Interface edits in a minibinder against a Microbacterium FtsK domain-containing protein

Target, a Microbacterium FtsK domain-containing protein (possibly one domain of it): MATIQDLNKTLAAYGYAIIATPDADDAAKALTRAAESYLVRGDDVRVIDGASTGSFDGLVEQGAALATTAHAANRVIDQLTVELSHRRKRIGAQSWADMPKSTRPDRIVVFVDAYETITQSSIGRRLRLAEKAANIAGQGAAVGVFLVGFMRTVKPEQVSGGIAA

Starting binder, 86 residues: SRRERVIKHLRQGIEELEEALEKGDSESLEKAVGTAQIANSFAIVYLKSQGIEVPTFEGVDDDPEEMLEVARESLEIAKELLEKVE

Predicted structure:
Amino acid sequence: MATIQDLNKTLAAYGYAIIATPDADDAAKALTRAAESYLVRGDDVRVIDGASTGSFDGLVEQGAALATTAHAANRVIDQLTVELSHRRKRIGAQSWADMPKSTRPDRIVVFVDAYETITQSSIGRRLRLAEKAANIAGQGAAVGVFLVGFMRTVKPEQVSGGIAA
Amino acid sequence: SRRERVIKHLRQGIEELEEALEKGDSESLEKAVGTAQIANSFAIVYLKSQGIEVPTFEGVDDDPEEMLEVARESLEIAKELLEKVE
């Protein structure tokens, strides 16, 4: 599985990351390890359990937010969309990465397990979850909001920001 | 405390659901359902960590035209969870 340094480098370069892992158990282990590294730093970690596996209860006990349904996942994404807008207004033209730690907002990292499953679900399609999540991935890093998606049907070389798990 | 945060989130979800059910519009219902389902997940994880048995709740998430039913079920679940947490 890729290291936390590889993830941090990818987030710095692309503003988001896609972790390609076809096995559900390997994905859950990789997500948990990565999320724990950000939780230890005090970051705001949000987890979308896109296949409703129940694998991430331990992260909630460590302080992560958890969404296990498409409606809950959509609410998380909508909340982040609002936060992105609020942060853009608050920090102006600055880049989050260049701000002093004393003044910049906390880093938010949203992990989406089984990204294809949740975004292509009946509800996810109706609510345009893939489009909204892509906006977070594309616009969020400038204001300290990072998306890490776990995909089961792609290889890392097939996507920008792809990492092998 | 973790218990107090769970109660606060459950109460927020309940309040939003009750307001959305009164208004009846799709946007309010969708927002309230999402908020409440997040809170319900927090409560379920908390109760399990305390050794309290939590029933398996059936979902109707495959039918988008059933939003009123999803909202009413989410509200019933939230109230049941709140009783168990308090």
């Amino acid at each position: 599985m890729a290291t936390i340094q590889d993830l941090n480098k990818t987030l710095a370069a692309y503003g988001y990351a896609i972790i390609a892992t076809p096995d559900a158990d390997d994905a859950a282990k990789a997500l948990t390890r990565a999320a724990e590294s950000y939780l230890v730093r005090g970051d705001d970690v949000r987890v979308i359990d896109g296949a409703s596996t129940g694998s991430f209860d331990g992260l909630v006990e460590q302080g992560a937010a958890l969404a296990t349904t498409a409606h809950a996942a959509n609410r998380v994404i909508d909340q982040l969309t609002v936060e992105l807008s609020h942060r853009r207004k608050r920090i102006g033209a600055q880049s989050w990465a260049d701000m002093p730690k004393s003044t910049r907002p906390d880093r938010i990292v949203v992990f989406v397990d089984a990204y294809e499953t949740i975004t292509q679900s009946s509800i996810g399609r109706r609510l345009r979850l893939a489009e909204k999540a892509a906006n977070i991935a594309g616009q969020g890093a400038a204001v300290g909001v990072f998306l890490v998606g776990f995909m089961r049907t792609v290889k890392p070389e097939q996507v920008s920001g792809g990492i092998a798990a | 405390s973790r218990r107090e945060r769970v109660i606060k989130h459950l109460r927020q979800g309940i309040e939003e659901l009750e307001e959305a059910l009164e208004k009846g519009d799709s946007e309010s219902l969708e927002k309230a359902v999402g908020t409440a389902q997040i809170a319900n997940s927090f409560a379920i994880v908390y109760l399990k960590s305390q050794g309290i048995e939590v029933p398996t709740f059936e979902g109707v998430d495959d039918d988008p035209e059933e939003m009123l039913e999803v909202a009413r079920e989410s509200l019933e679940i939230a109230k049941e969870l709140l009783e168990k947490v308090e």

The site was largely helical, running from target Asp57, Val60 and Glu61 through a short strand and loop to His71, Ala72 and Arg75, with Ile123, Arg126 and Leu127 alongside. All structures and binding effects described here were computed, not measured.

The starting binder leaned mainly on its second helix. Its Glu30, Thr35, Gln37 and Ser41 hydrogen-bonded to target His71, Arg75, Thr69 and Thr68, respectively. Binder Val33 lay against target His71, Ile38 against Ala72 and Arg75, Phe42 against Val60 and Ala65, and Val45 against Asp57 and Val60. Binder Lys31 pressed on target Arg75 despite their shared charge. From the other helices, Arg2 touched target Glu61, Pro64 touched Arg126 and Met67 touched His71. Edits always refer to the binder, and each trial was compared with the best design so far, called the parent.

1. The mutant D61W + M67Y had greatly diminished predicted binding. Binder Met67, in the third helix, had rested on target His71, while Asp61, in the preceding loop, had no steady partner. The variant could not be placed on the target with confidence, so there were no new contacts to read. A rigid ring may have fitted against His71 less well than flexible methionine, though the bulky tryptophan could also have been responsible.

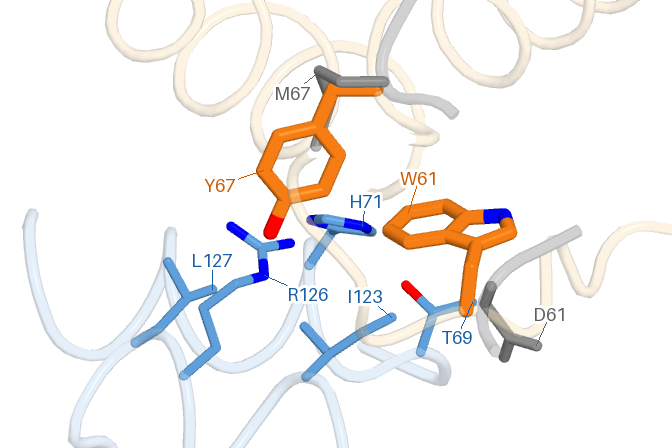
D61W + M67Y laid onto the parent's pose near target His71, Ile123 and Arg126, with old side chains gray, new ones orange and target residues blue. Each close-up shows one of several predicted models, with close polar atoms joined by dashes; the text goes by what most predictions agree on, which may be fewer bonds.

2. The R2K + G34A variant showed much reduced binding in the prediction, with no reliable bound arrangement. Binder Arg2 had lain against target Glu61, and lysine kept the charge but gave up the flat guanidinium group. Gly34, in the second helix, had just grazed target His71, Ala72 and Arg75. Even a methyl group there might have held the helix off the surface.

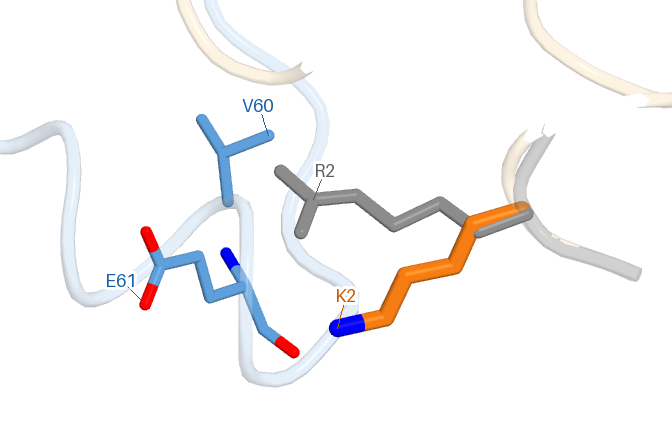
R2K laid onto the parent's pose beside target Val60 and Glu61.

3. For R2Y + Q37R, the bottom line was far poorer predicted binding. Tyrosine removed the positive charge next to target Glu61, and arginine replaced the binder amide that had hydrogen-bonded to and packed against target Thr69. No convincing complex emerged. Arginine can donate hydrogen bonds, but it may have been too long for this contact.

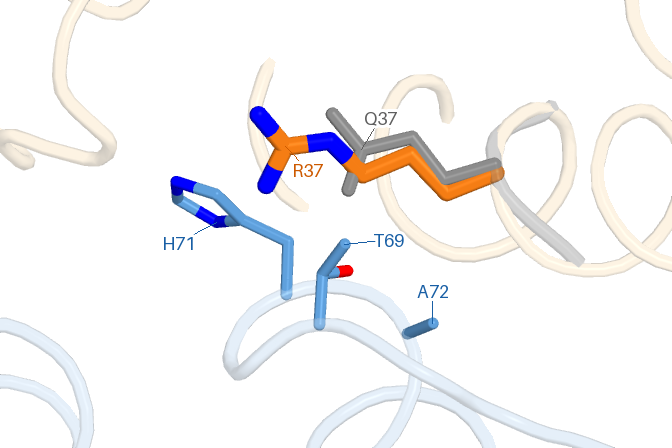
Q37R laid onto the parent's pose near target Thr69, His71 and Ala72.

4. D62N + M67Y likely made the binder much looser than the parent, and its position on the target became uncertain. Binder Asp62, in the loop, had only brushed target Ser122, so neutralizing it sacrificed little visible contact. Tyr67 had now appeared in two large losses, which cast suspicion on a ring next to target His71, although it was never tested alone.

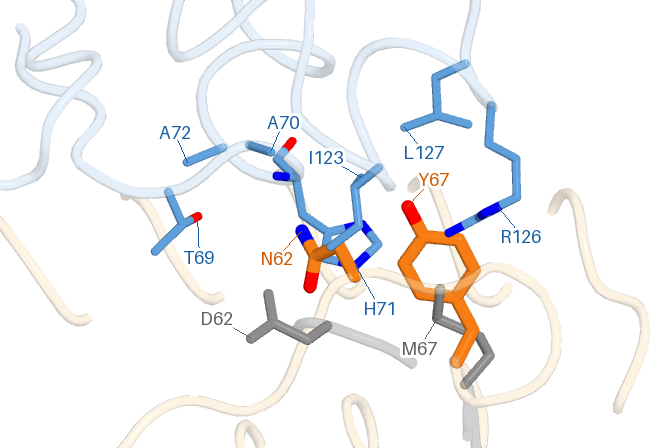
D62N + M67Y laid onto the parent's pose near target His71, Ile123 and Arg126.

5. Against the parent, I38T + S41A lost heavily on predicted affinity. Binder Ile38 had covered target Ala72 and part of Arg75, and threonine offered a smaller, more polar surface. Alanine removed the hydroxyl through which binder Ser41 had bonded to target Thr68. With two contacts on the second helix altered and no trustworthy pose, the cost could not be divided between them.

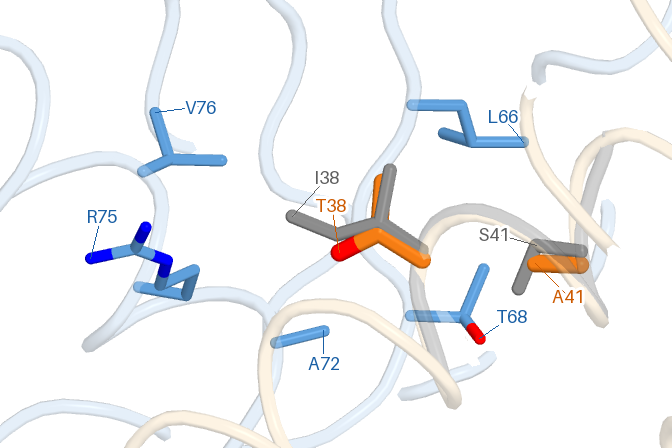
I38T + S41A laid onto the parent's pose near target Thr68, Ala72 and Arg75.

6. The predicted binding outlook for V45I + V60K was positive. Binder Ile45 sat against target Asp57 and Val60 just as valine had, and its extra carbon may have filled that space better. Binder position 60, in the loop, had no steady contact as either valine or lysine. Nearby, binder Asp62 gained a backbone hydrogen bond to target Arg126, so a change in the loop may also have contributed. Both edits were carried forward.

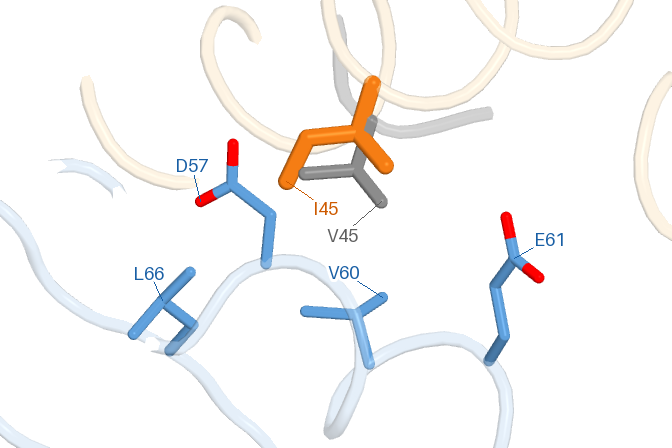
V45I beside target Asp57, Val60, Glu61 and Leu66.

7. In the mutant K31W + I45Y + D62V, computed binding was sharply diminished, and no dependable pose remained. Tryptophan removed the like charge beside target Arg75 but added considerable bulk, and tyrosine put a large ring where Ile45 had met target Asp57 and Val60. Valine could not form the salt bridge that the parent's Asp62 made with target Arg126. Any of the three could have mattered.

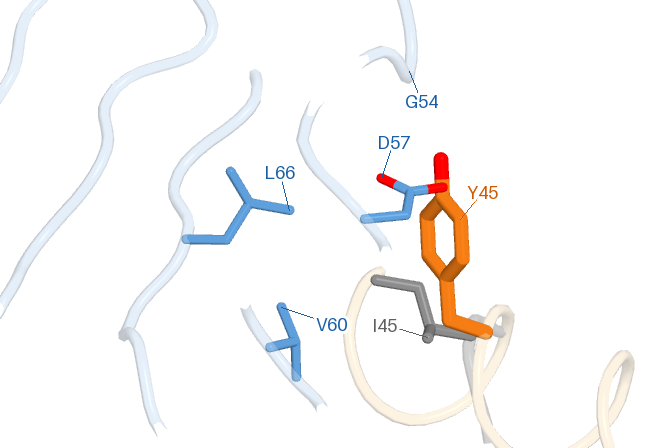
I45Y laid onto the parent's pose near target Asp57, Val60 and Leu66.

8. The K31E + D62N variant showed reduced predicted binding. Reversing the charge beside target Arg75 looked attractive on paper, but binder Glu31 hardly reached the arginine that lysine had packed against. Binder Asn62 kept the backbone hydrogen bond to target Arg126, while losing the salt bridge and the packing on Ile123 and Arg126. Binder Glu30 also lost its hydrogen bond to target His71 and its contact with Leu127. The decline probably reflected this general loosening, with nothing gained in return.

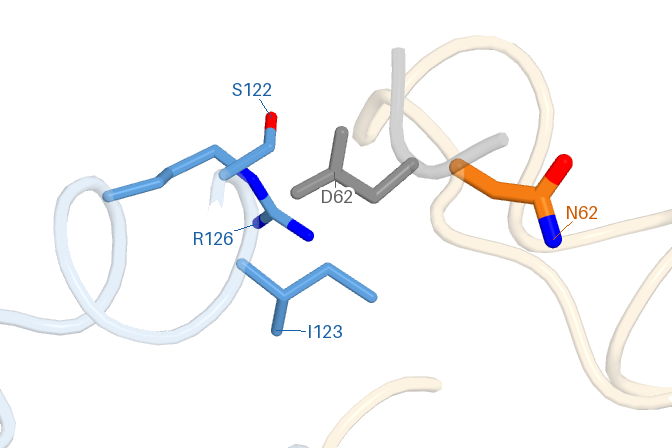
D62N beside target Ser122, Ile123 and Arg126.

9. G34S + F42Y came down to far poorer predicted binding, without a credible docked structure. The parent's Phe42 lay on target Val60, Ala65 and Leu66, a nonpolar patch with little to offer a tyrosine hydroxyl. Serine added a side chain where binder Gly34 passed close to target His71, Ala72 and Arg75. Crowding at either position was plausible.

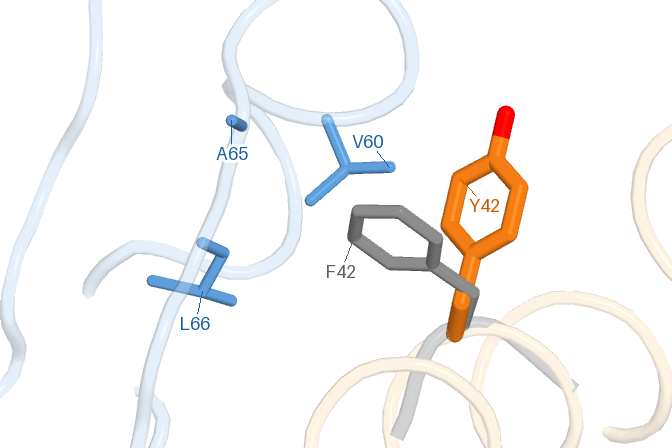
F42Y laid onto the parent's pose against target Val60, Ala65 and Leu66.

10. E30L + K31L + Q37S was expected to make a much looser binder, and no clear binding mode was found. Leucine at binder position 30 could not reproduce the glutamate's hydrogen bond to target His71, and Ser37 was perhaps too short to reach target Thr69 as glutamine had. If Leu31 relieved any repulsion from target Arg75, that did not compensate.

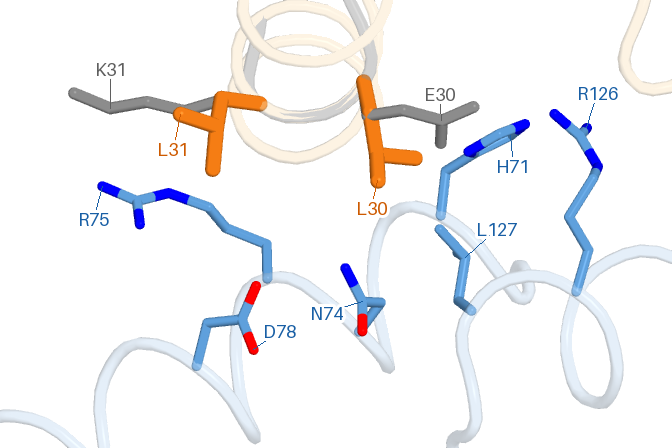
E30L + K31L laid onto the parent's pose near target His71, Arg75, Arg126 and Leu127.

11. Against the parent, G34A + F42Y lost by a wide margin on predicted affinity, and its placement was unresolved. This repeated trial 9 with a nonpolar residue at binder position 34, so the serine hydroxyl alone could not explain that result. Either any side chain there obstructed the approach to target Ala72 and its neighbors, or Tyr42 suited the patch at target Val60 poorly, or both.

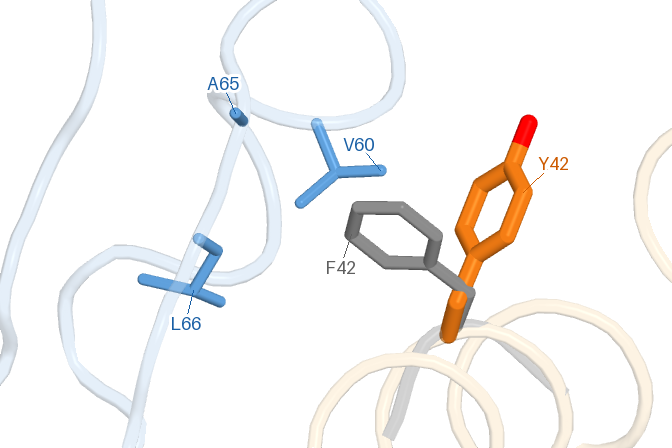
F42Y from this trial, laid onto the parent's pose beside target Val60, Ala65 and Leu66.

12. The computed outlook for Q37R + I45V was strongly negative, with no well-defined complex. Valine had already packed on target Asp57 and Val60 in the starting binder, so that reversion seemed unlikely to explain so large a loss. Arg37, shared with trial 3, was the stronger suspect, since it again replaced the glutamine bonded to target Thr69.

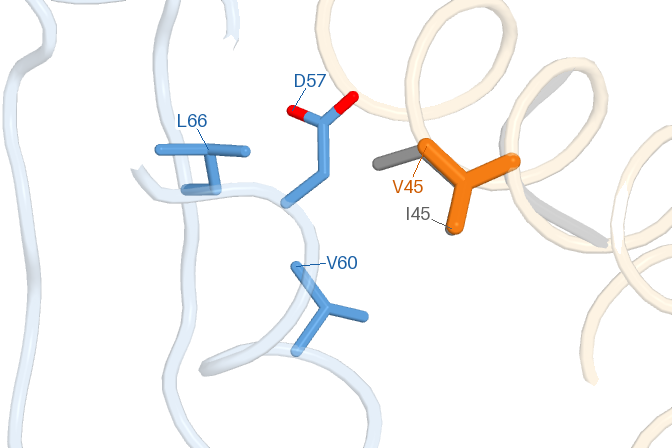
I45V laid onto the parent's pose near target Asp57, Val60 and Leu66.

13. The mutant G59P + E86Q had enhanced predicted binding. Neither the loop position nor the binder's C-terminal residue touched the target steadily, before or after. Binder Phe42 actually lost contact with target Leu66, and Asp62 lost its backbone bond to target Arg126, so these changes did not explain the gain. Proline may have stiffened the loop, but that was conjecture. Both edits were kept.

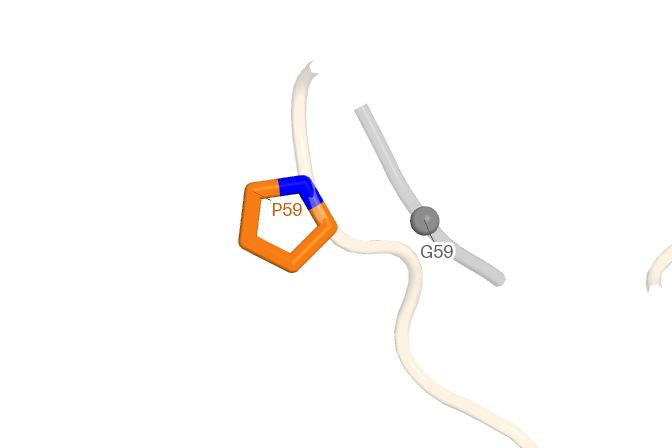
G59P, with no target residue close enough to be drawn.

14. The D62Y + S74L + E80K variant showed greatly improved binding in the prediction. The parent's Asp62 had hydrogen-bonded to target His71, packed on Ile123 and formed a salt bridge with Arg126, whereas Tyr62 held only His71, through its backbone. Positions 74 and 80, in the third helix, stayed out of steady contact. Elsewhere, binder Arg5 and Asp61 gained hydrogen bonds to the backbone of target Gly63 and Ala70, respectively, and Glu16 formed a salt bridge with target Arg75. Binder Ile38 let go of target Arg75, Ser41 of Thr68 and Pro64 of Arg126. The binder seemed to have reseated itself, engaging more of its first helix, though no single edit could be credited. This became the parent.

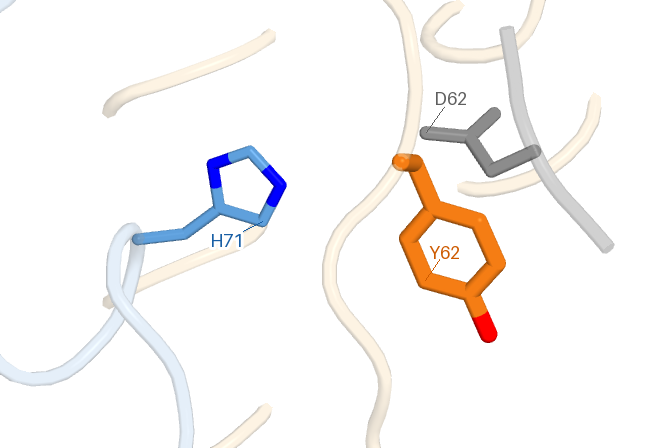
D62Y beside target His71, with the old binder laid onto the new pose.

15. For Q12D + S41T, the upshot was improved predicted binding. Binder Gln12, in the first helix, had skimmed target Gln79, and the shorter aspartate had no steady partner. Thr41 lightly touched target Leu66, where serine had by now made no lasting contact. Its methyl group may have added a little nonpolar packing, but such faint contacts hardly accounted for the gain. Both edits were retained.

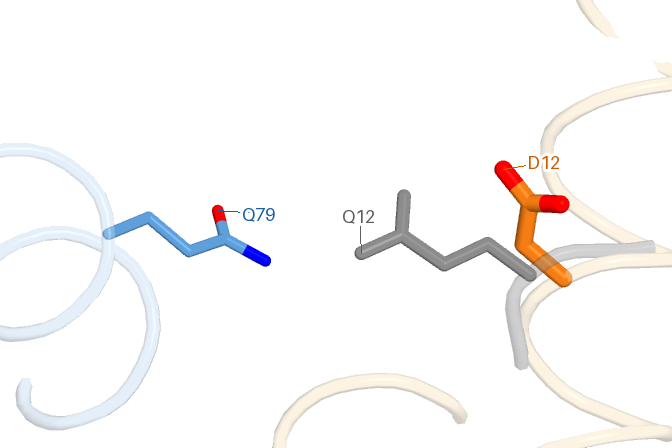
Q12D near target Gln79.

16. R2F + K79R likely made the binder far looser than the parent, leaving no pose that could be trusted. Binder Lys79 had no steady target contact and its replacement was conservative, whereas phenylalanine took away the arginine lying against target Glu61. Lysine, tyrosine and phenylalanine at position 2 had now all accompanied large losses. That suggested a preference for arginine itself, although each came with a second edit.

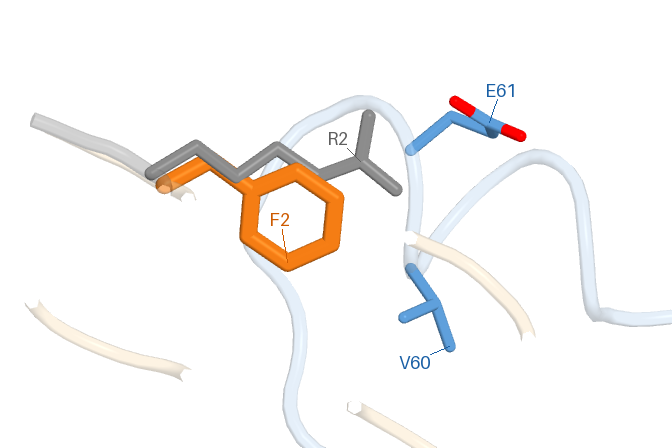
R2F laid onto the parent's pose beside target Val60 and Glu61.

The best design was that of trial 15, carrying Q12D + S41T + V45I + G59P + V60K + D62Y + S74L + E80K + E86Q. It had a confidently modelled interface and was predicted to bind far better than the start.

Final binder: SRRERVIKHLRDGIEELEEALEKGDSESLEKAVGTAQIANTFAIIYLKSQGIEVPTFEPKDYDPEEMLEVARELLEIAKKLLEKVQ

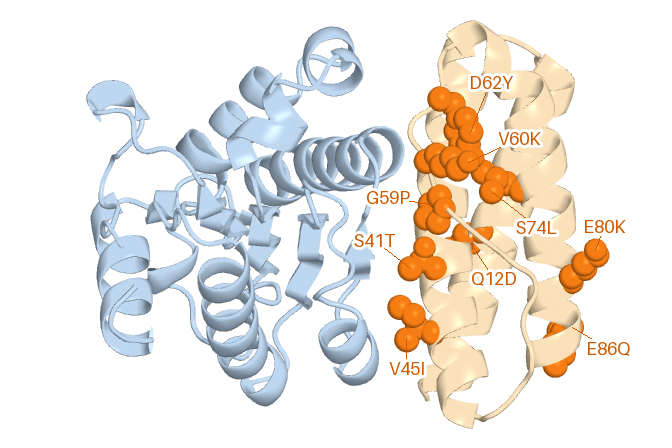
The whole final complex, with the target pale blue, the binder pale orange and side chains that differ from the start shown as orange spheres.

For this target, the predictions favored a second helix with nonpolar Ile38 on target Ala72, Phe42 on Val60, and a branched aliphatic Ile45 on Asp57 and Val60. Beside these they favored polar side chains of the right reach: binder Glu30 for target His71 and Arg126, Thr35 for Arg75 and Gln37 for Thr69. The first helix contributed Arg2 against target Glu61, Arg5 to the Gly63 backbone and acidic Glu16 to Arg75. From the loop and third helix, binder Asp61 bonded to the target Ala70 backbone and packed on Ile123, while the Tyr62 backbone and flexible Met67 met His71. An acid at binder position 62 was not required.

The predictions disfavored variants that replaced binder Arg2 or Gln37, added a side chain at Gly34, made Glu30 nonpolar or Ile38 polar, or put tyrosine at 42, 45 or 67. No variant replacing Lys31 helped either, despite its like charge beside target Arg75. Because every edit came with others, these were cautions about combinations more than rules for single residues.